# Mutating a minibinder against 6-carboxy-5,6,7,8-tetrahydropterin synthase

The starting design is a helical, 64-residue minibinder modelled against 6-carboxy-5,6,7,8-tetrahydropterin synthase from Planctomycetota. Structures and changes in binding alike come from a structure prediction model, not from measurement.

Target sequence: MAAMLLTREFSFEAAHHLTKLPSGPEPVHGHTWRLNVTLEGPVQPDGMVFDFVKLGDVVEKKVLKKLDHADLNRVVANPSAERVALWVWKQLEALPLLSAVQVWECEGCSVTYRGEREKERV

Starting design: MSLEEEIEEELKKEGYSEEELELYFEQYPEQRDKVLRRVARRYKREKPDSRLYRLLKRYLRRRR

This is the structural model for those sequences.
């Protein structure tokens, strides 16, 4: 069975500011964030890797309800794109087939997190 | 209770709904151990003394 990468894109509106810049905290500003969630796996007998609607429902419940129309500083400490990506991964860590989380802070500016490496023992 | 049932009970205490347990751990059985290893690695870092981590470690050790 060939494995495929399935990605669903999301967007949300949120304010943030970085708090530890050398010049001091920057002003609060809002913008549109984009989020890609990627699953990896074989095509199942129903013809899908994973149901896009179910993926959307999970991300809405676990991520977007907390981030959309929010001040990210109330959810994520010093919310850089990197820290937002780590936070999103944690919310989705039990999602089967989870392969990557990608966060876009601006057009052309993204961070991708692929999870912890298998070297770490349990 | 079986080890698997004890793990499910502890996952419910951590906030997983019955629907989430079905979706995450039963509908994709070939992914279950991989997902549980991922959860166990986080609990090892963040809550190493938790009952959930101890149960996950026992479960995963037997399946290697």
């Amino acid at each position: 069975m060939a494995a495929m990468l399935l990605t669903r894109e999301f967007s949300f509106e949120a304010a943030h500011h970085l708090t530890k810049l050398p010049s001091g905290p920057e002003p609060v500003h809002g913008h549109t964030w984009r989020l890609n969630v990627t699953l990896e796996g074989p095509v199942q007998p129903d013809g899908m890797v994973f149901d896009f609607v179910k993926l959307g429902d999970v991300v809405e419940k676990k991520v977007l309800k907390k981030l959309d129309h929010a001040d990210l500083n109330r959810v994520v400490a010093n919310p850089s794109a990197e820290r937002v990506a780590l936070w999103v991964w944690k919310q989705l860590e039990a999602l089967p087939l989870l392969s990557a989380v990608q966060v876009w802070e601006c057009e052309g500016c993204s961070v991708t997190y692929r999870g912890e490496r298998e070297k770490e023992r349990v | 209770m079986s080890l698997e049932e004890e793990i499910e009970e502890e996952l419910k205490k951590e906030g997983y709904s019955e629907e989430e347990l079905e979706l995450y751990f039963e509908q994709y059985p070939e992914q279950r151990d991989k997902v549980l290893r991922r959860v166990a690695r986080r609990y090892k870092r963040e809550k190493p003394d938790s009952r959930l981590y101890r149960l996950l470690k026992r479960y995963l050790r037997r399946r290697r």

The binder's L23, Y24, Y28, Q31 and V35 cover a nonpolar target patch formed by F50, V58 and the loop from A94 to L97. Binder helix 3 runs past the target's W89, K90 and E93 toward its charged tail, where helix 4 also meets the terminal V122. Each candidate is built on the current lead, initially this design, and compared with it.

## R42W and K44R

Binder R42 forms a salt bridge with target E93 and lies against the like-charged K90. Binder K44 hydrogen-bonds to the target's R121 backbone and touches V122. The calculation disfavors the pair, and no reliable pose emerges. Tryptophan cannot keep the salt bridge, which may matter more than the conservative lysine-to-arginine swap.

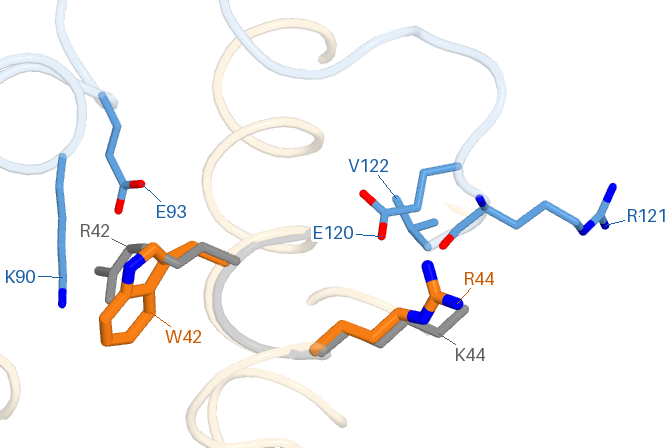
R42W and K44R overlaid on the earlier design's pose near target K90, E93, R121 and V122, with old side chains gray, new ones orange and target residues blue. Dashes in these pictures mark polar contacts in a single prediction; a bond that most other predictions lack is treated as absent in the text.

## Q31I and R64E

Q31 in helix 3 rests on target L97, while the binder's last residue, R64, sits near another positive charge, target R121. This candidate underperforms in silico. Its placement is uncertain, so the cause is unclear, but adding a hydrophobe and removing an apparent repulsion do not together help.

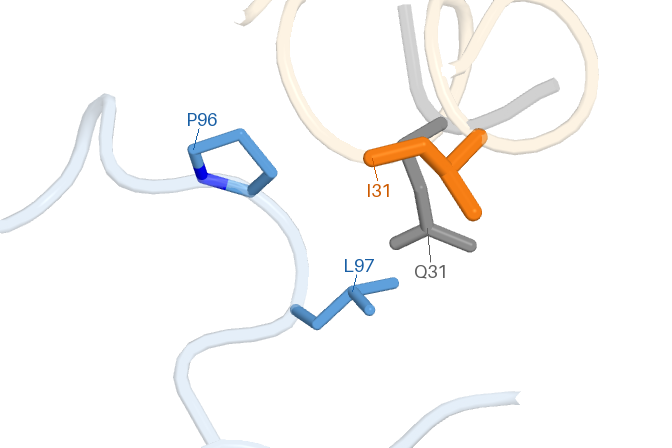
Q31I beside target P96 and L97.

## R45G and E46I

Both mutations replace salt-bridging residues in helix 3: R45 pairs with target E116 and E120, and E46 with target K90. By the model, the result is less likely to bind, and it has no dependable pose. Losing both charges is a plausible cause, and glycine may also loosen the helix.

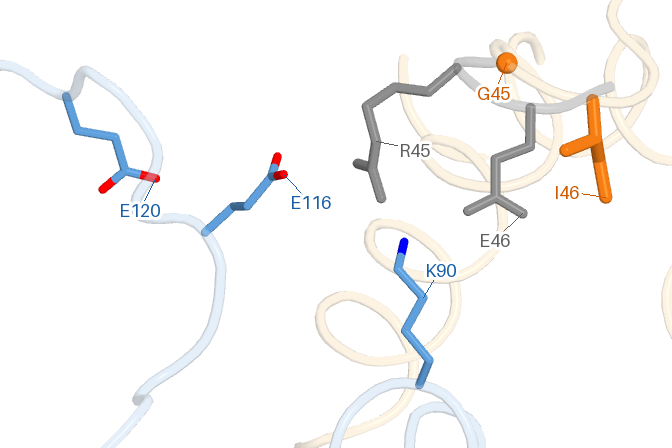
R45G and E46I with target K90, E116 and E120.

## Y28F and K44R

Y28, in the loop before helix 3, lies on target F50, P96 and L97. K44 again starts from its contacts with target R121 and V122. The candidate performs about the same in silico, and the current lead stays.

Both new residues keep those contacts, and binder R41 gains one with target E120. The tyrosine hydroxyl seems dispensable here, and the tolerance of K44R points toward R42W as the earlier problem.

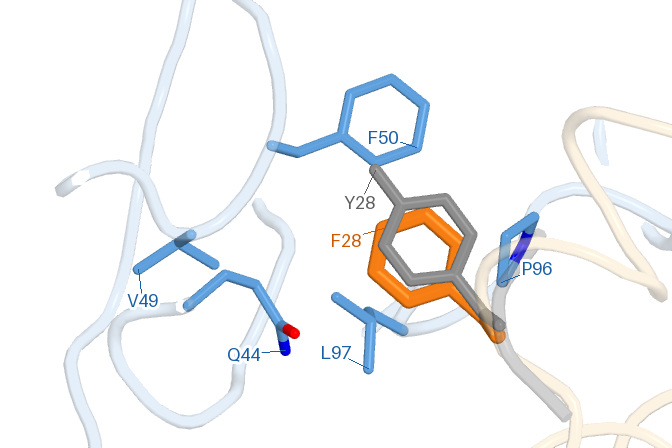
Y28F among target V49, F50, P96 and L97.

## Y24M and Q27E

In helix 2, Y24 spans target V58, A94, L95 and P96, while Q27 only grazes target K54. The calculation strongly favors this candidate, which becomes the current lead.

E27 now forms a salt bridge with K54, while M24 keeps only the A94 contact. Binder Y16 gains a hydrogen bond to target E93, and binder E20 settles against target K62 and A94. The new charge pair is an appealing explanation, though a slimmer residue at 24 may also let the helix seat better.

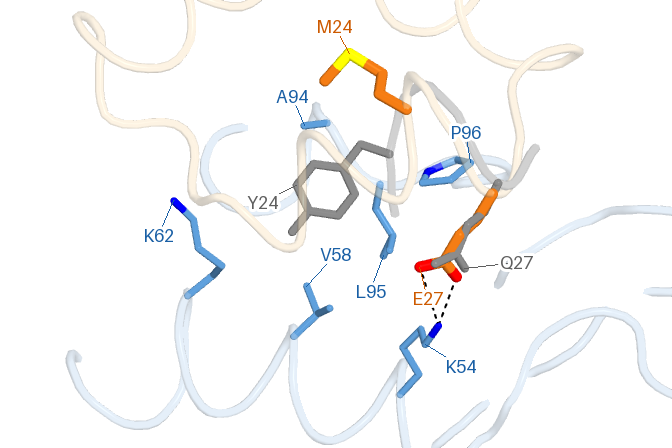
Y24M and Q27E with target K54, V58, A94, L95 and P96.

## L23Q and R64K

L23 in helix 2 covers target F50 and P96, and the terminal R64 leans on target R121. The mutated design is much less likely to bind, by the model. Q23 keeps P96 but loses F50, K64 makes no lasting contact, and binder E20 no longer packs against target K62. A polar amide is probably a poor cover for the phenylalanine.

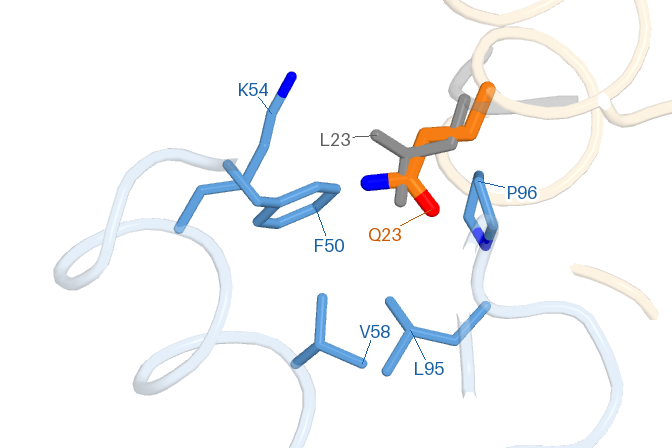
L23Q near target F50 and P96.

## Y28R and R38K

Y28 sits on target F50, P96 and L97. R38, in helix 3, lies against target W89 and E93 and hydrogen-bonds to the backbone of E93 and L95. The candidate underperforms badly in silico, with no trustworthy pose. Either mutation could be responsible: one brings charge to a nonpolar patch, and the other removes the branched guanidinium that suits two backbone hydrogen bonds.

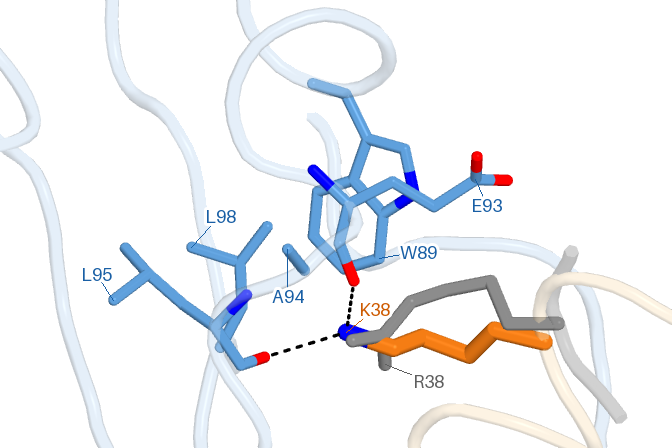
R38K with target W89, E93 and L95.

## E19A and Y28M

E19 in helix 2 touches target V58 and pairs with target K61, and Y28 covers the F50 patch. The calculation disfavors this combination.

A19 has no stable contact, whereas M28 keeps all three of the tyrosine's packing partners. Binder V35 gains target P96, and binder M24 loses target A94. The lost contacts at 19 are the most visible cost, although methionine may also fit less well than a ring.

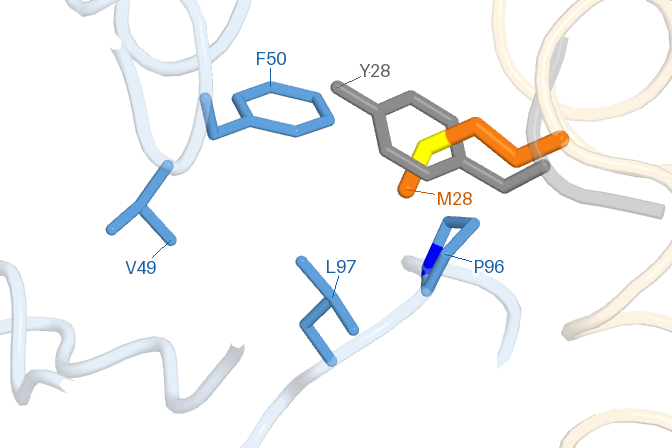
Y28M against target F50, P96 and L97.

## R38Q and R45E

R38 grips the target backbone at E93 and L95, and R45 forms a salt bridge with target E116. Predicted binding becomes much less likely. Q38 hydrogen-bonds to W89 and keeps the E93 backbone bond, but loses the one to L95. E45 falls out of contact, as might be expected of an acid facing an acidic tail. Both losses may contribute.

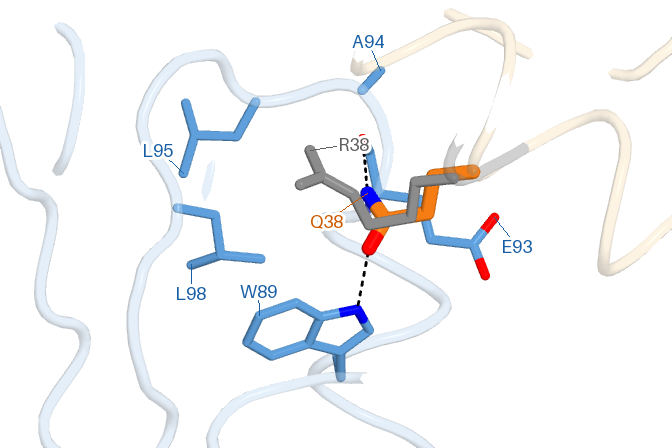
R38Q beside target W89, E93 and L95.

## A40I and R63W

A40 in helix 3 touches target V122, while R63, near the binder's end, has no regular partner. This pair underperforms in silico. I40 still meets only V122, and W63 finds nothing to hold. The added bulk brings no new partners, but the contacts do not explain the decline.

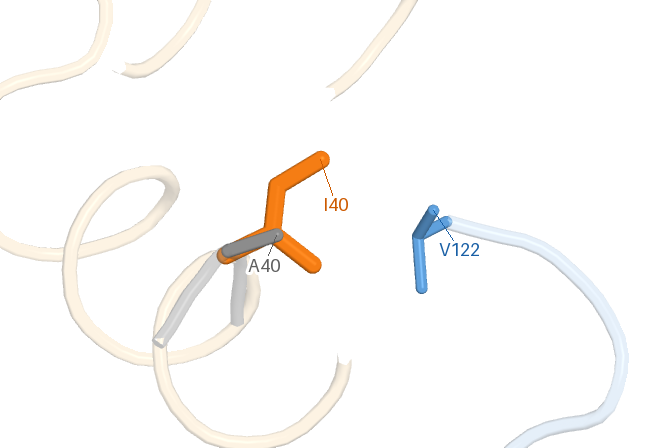
A40I next to target V122.

## E19Y and R37F

E19 contacts target V58 and K61, and R37 in helix 3 just brushes target V122. The model rates the candidate less likely to bind. Y19 retains V58 but gives up the K61 salt bridge. F37 packs against V122, and binder R61 hydrogen-bonds to that valine's backbone. These gains at the tail apparently fail to offset leaving target K61 unpaired.

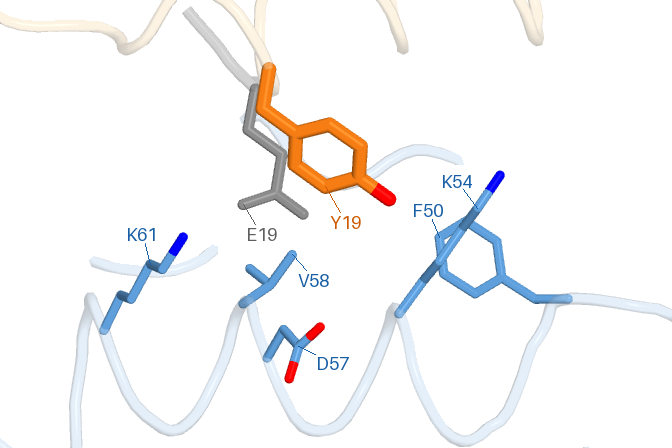
E19Y with target K54, D57, V58 and K61.

## E20G and E27Q

These two helix 2 acids pair with target lysines, E20 with K62 and E27 with K54, and E20 also touches target A94. Replacing them is heavily disfavored by the calculation, which cannot place the binder with confidence. Two salt bridges are removed at once, and glycine may weaken the helix besides.

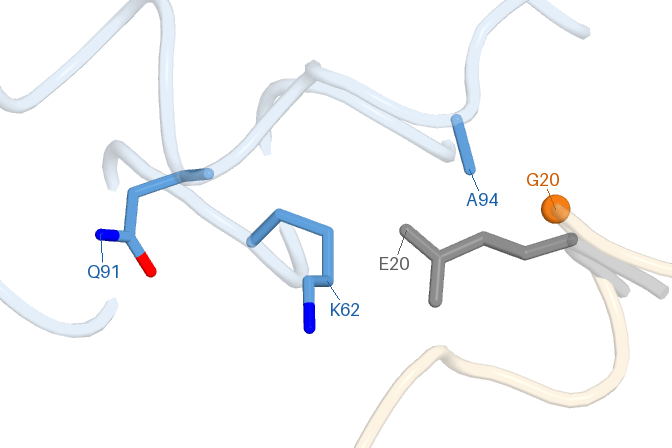
E20G near target K62 and A94.

## L23E and R64Y

L23 rests on target F50 and P96, and R64 on target R121. In silico, the candidate underperforms by a wide margin and lacks a convincing pose. Together with L23Q, this suggests that position 23 needs a nonpolar side chain, although both candidates also mutate R64.

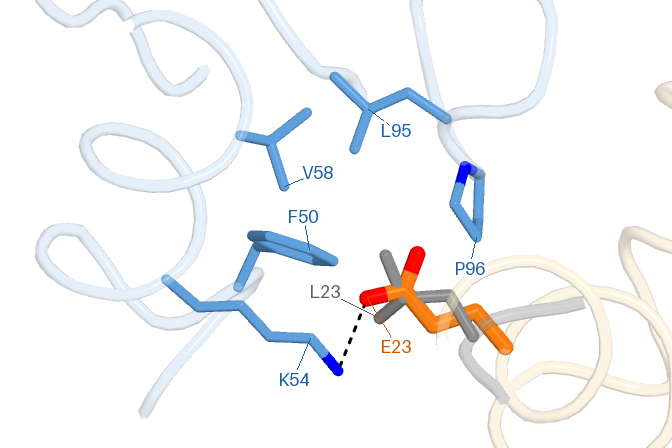
L23E facing target F50, V58 and P96.

## Y16L and A40G

Y16, in the loop before helix 2, hydrogen-bonds to target E93 and touches A94. A40 contacts target V122. The candidate is more likely to bind, by the model, and both mutations enter the current lead.

L16 keeps A94 without the hydrogen bond, and G40 scarcely reaches V122. The backbone of binder G15 now bonds to target K62, binder R37 packs against V122, and binder R41 meets target E120. Binder E20 and M24 both lose A94. Smaller side chains may let their neighbors settle differently, but neither mutation can be credited alone.

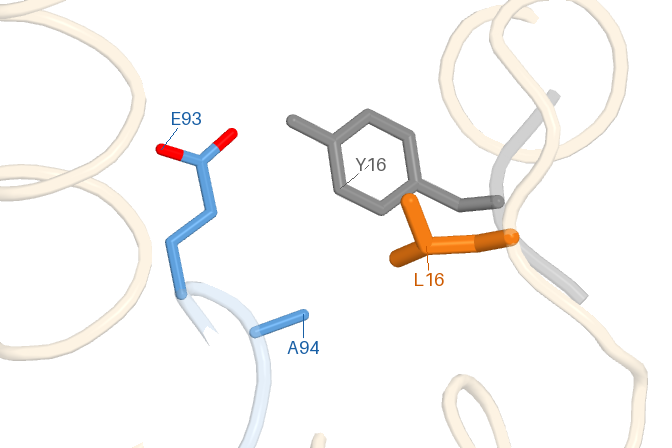
Y16L beside target E93 and A94.

## E20F and R41K

E20 lies along target K62 in a salt bridge, and R41 in helix 3 rests on target E118 and E120. The calculation sharply disfavors the pair and yields no settled pose. Like glycine, phenylalanine cannot balance the charge of K62, which suggests a need for the acid, though a shorter residue at 41 may also cost something.

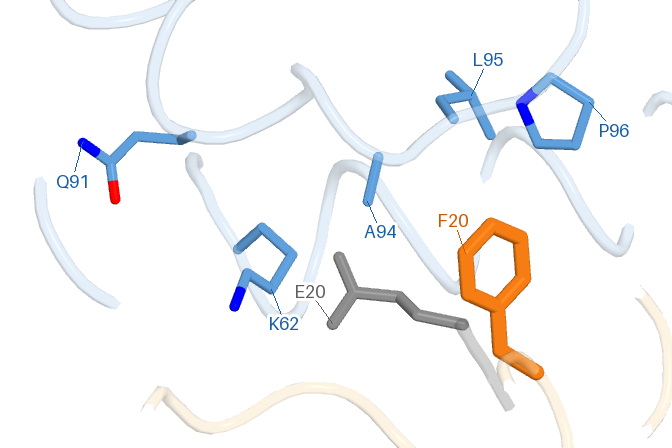
E20F overlaid on the earlier design's pose near target K62, A94 and P96.

## E27Q and R42H

E27 forms a salt bridge with target K54, and R42 forms one with target E93 while lying close to K90. This design greatly underperforms the current lead in silico. Q27 and H42 keep their partners, but through hydrogen bonds, and H42 still packs against K90 and E93. Neutral contacts appear to be poor substitutes for charge pairs at one or both sites.

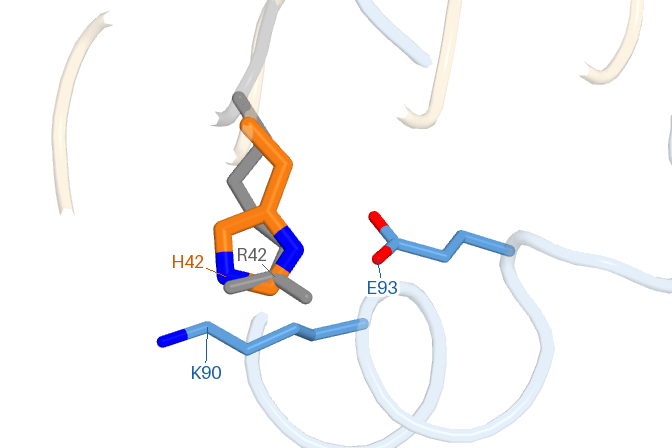
R42H with target K90 and E93.

## S17D and E19L

S17, just before helix 2, has no consistent target contact. In the current lead, E19 touches target V58 and sits near the like-charged D57, no longer paired with K61. The calculation favors this candidate, and it becomes the current lead.

D17 forms a salt bridge with target K61, and L19 packs against V58 and K54, while binder K44 loses target V122. The mutations seem to divide the work, with aspartate supplying the charge and leucine the packing, without repelling D57. That would fit E19A and E19Y, which removed the acid without providing another.

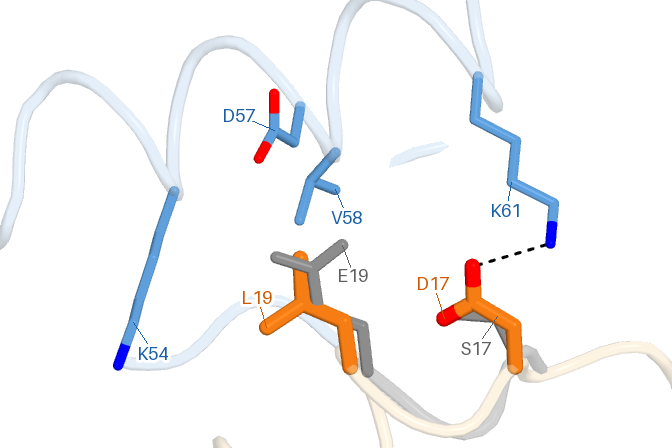
S17D and E19L with target K54, D57, V58 and K61.

## Q31F and V35Y

Both positions in helix 3 face the same target loop, Q31 at P96 and L97, and V35 at A94. By the model, the candidate is far less likely to bind, and its pose is unresolved. Two aromatic rings may be too bulky for this close approach.

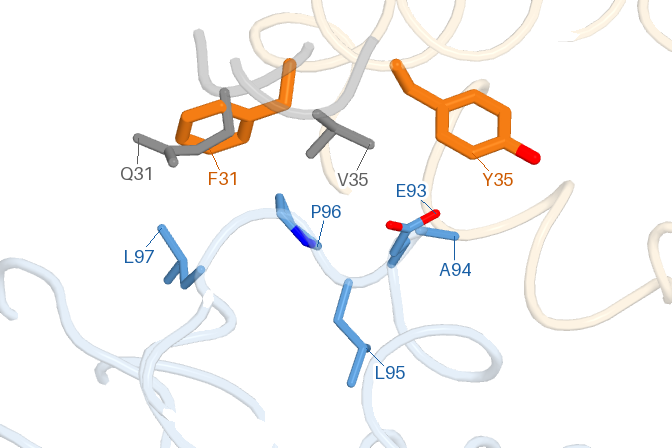
Q31F and V35Y along the target loop from E93 to L97.

## R38L and E46W

R38 lies on target W89 and bonds to the backbone of E93 and L95, while E46 pairs with target K90. The pair is strongly disfavored by the calculation, with no credible pose. Leucine cannot make the side-chain hydrogen bonds, and tryptophan cannot make the salt bridge, so either loss could be responsible.

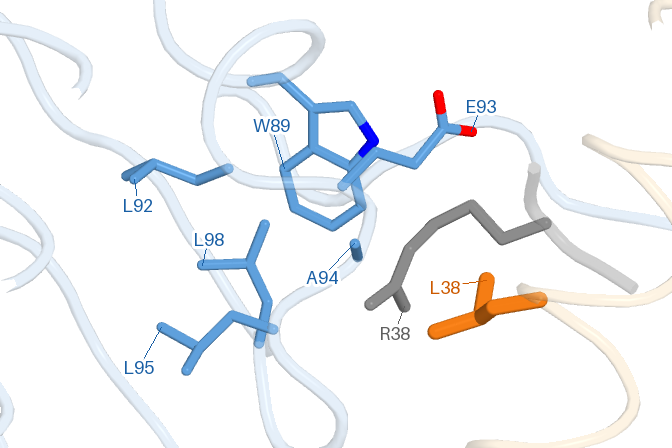
R38L with target W89, E93 and L95.

## The final design and what this target wants

The best design carries Y16L, S17D, E19L, Y24M, Q27E and A40G. It has a confidently predicted interface and far outperforms the starting design in silico.

Final design: MSLEEEIEEELKKEGLDELELELMFEEYPEQRDKVLRRVGRRYKREKPDSRLYRLLKRYLRRRR

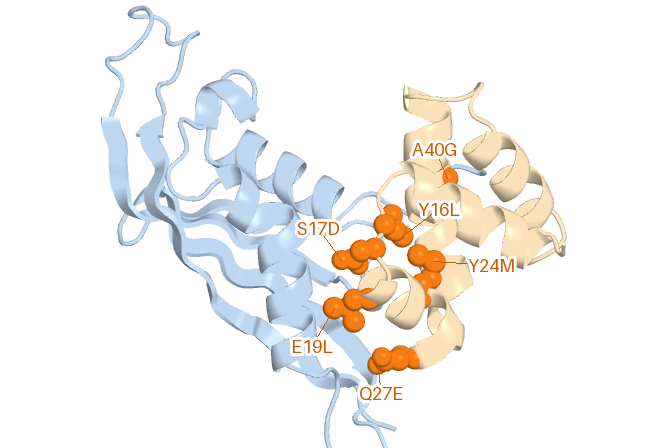
The whole final complex, with the target pale blue, the binder pale orange and side chains that differ from the start as orange spheres.

The predictions favor a nonpolar center bordered by matched charges. Because mutations came in pairs, each positional preference is an inference. Binder L23 and an aromatic residue at 28, tyrosine or phenylalanine, cover target F50 and P96. Moderately sized L16, M24 and V35 meet target A94, and L19 covers target V58. Along the edge, acids at binder 17, 20 and 27 pair with target K61, K62 and K54, respectively.

On helix 3, the model prefers arginine at 38 for the backbone of target E93 and L95, as every candidate replacing it falls far behind. It also favors keeping binder R42 for target E93, R45 for target E116 and E46 for target K90. Position 44 accepts lysine or arginine, and a small residue appears to suit 40.

The calculations argue against polar residues at binder 23, paired aromatics at 31 and 35, extra bulk around target V122, and giving up a salt bridge without supplying another.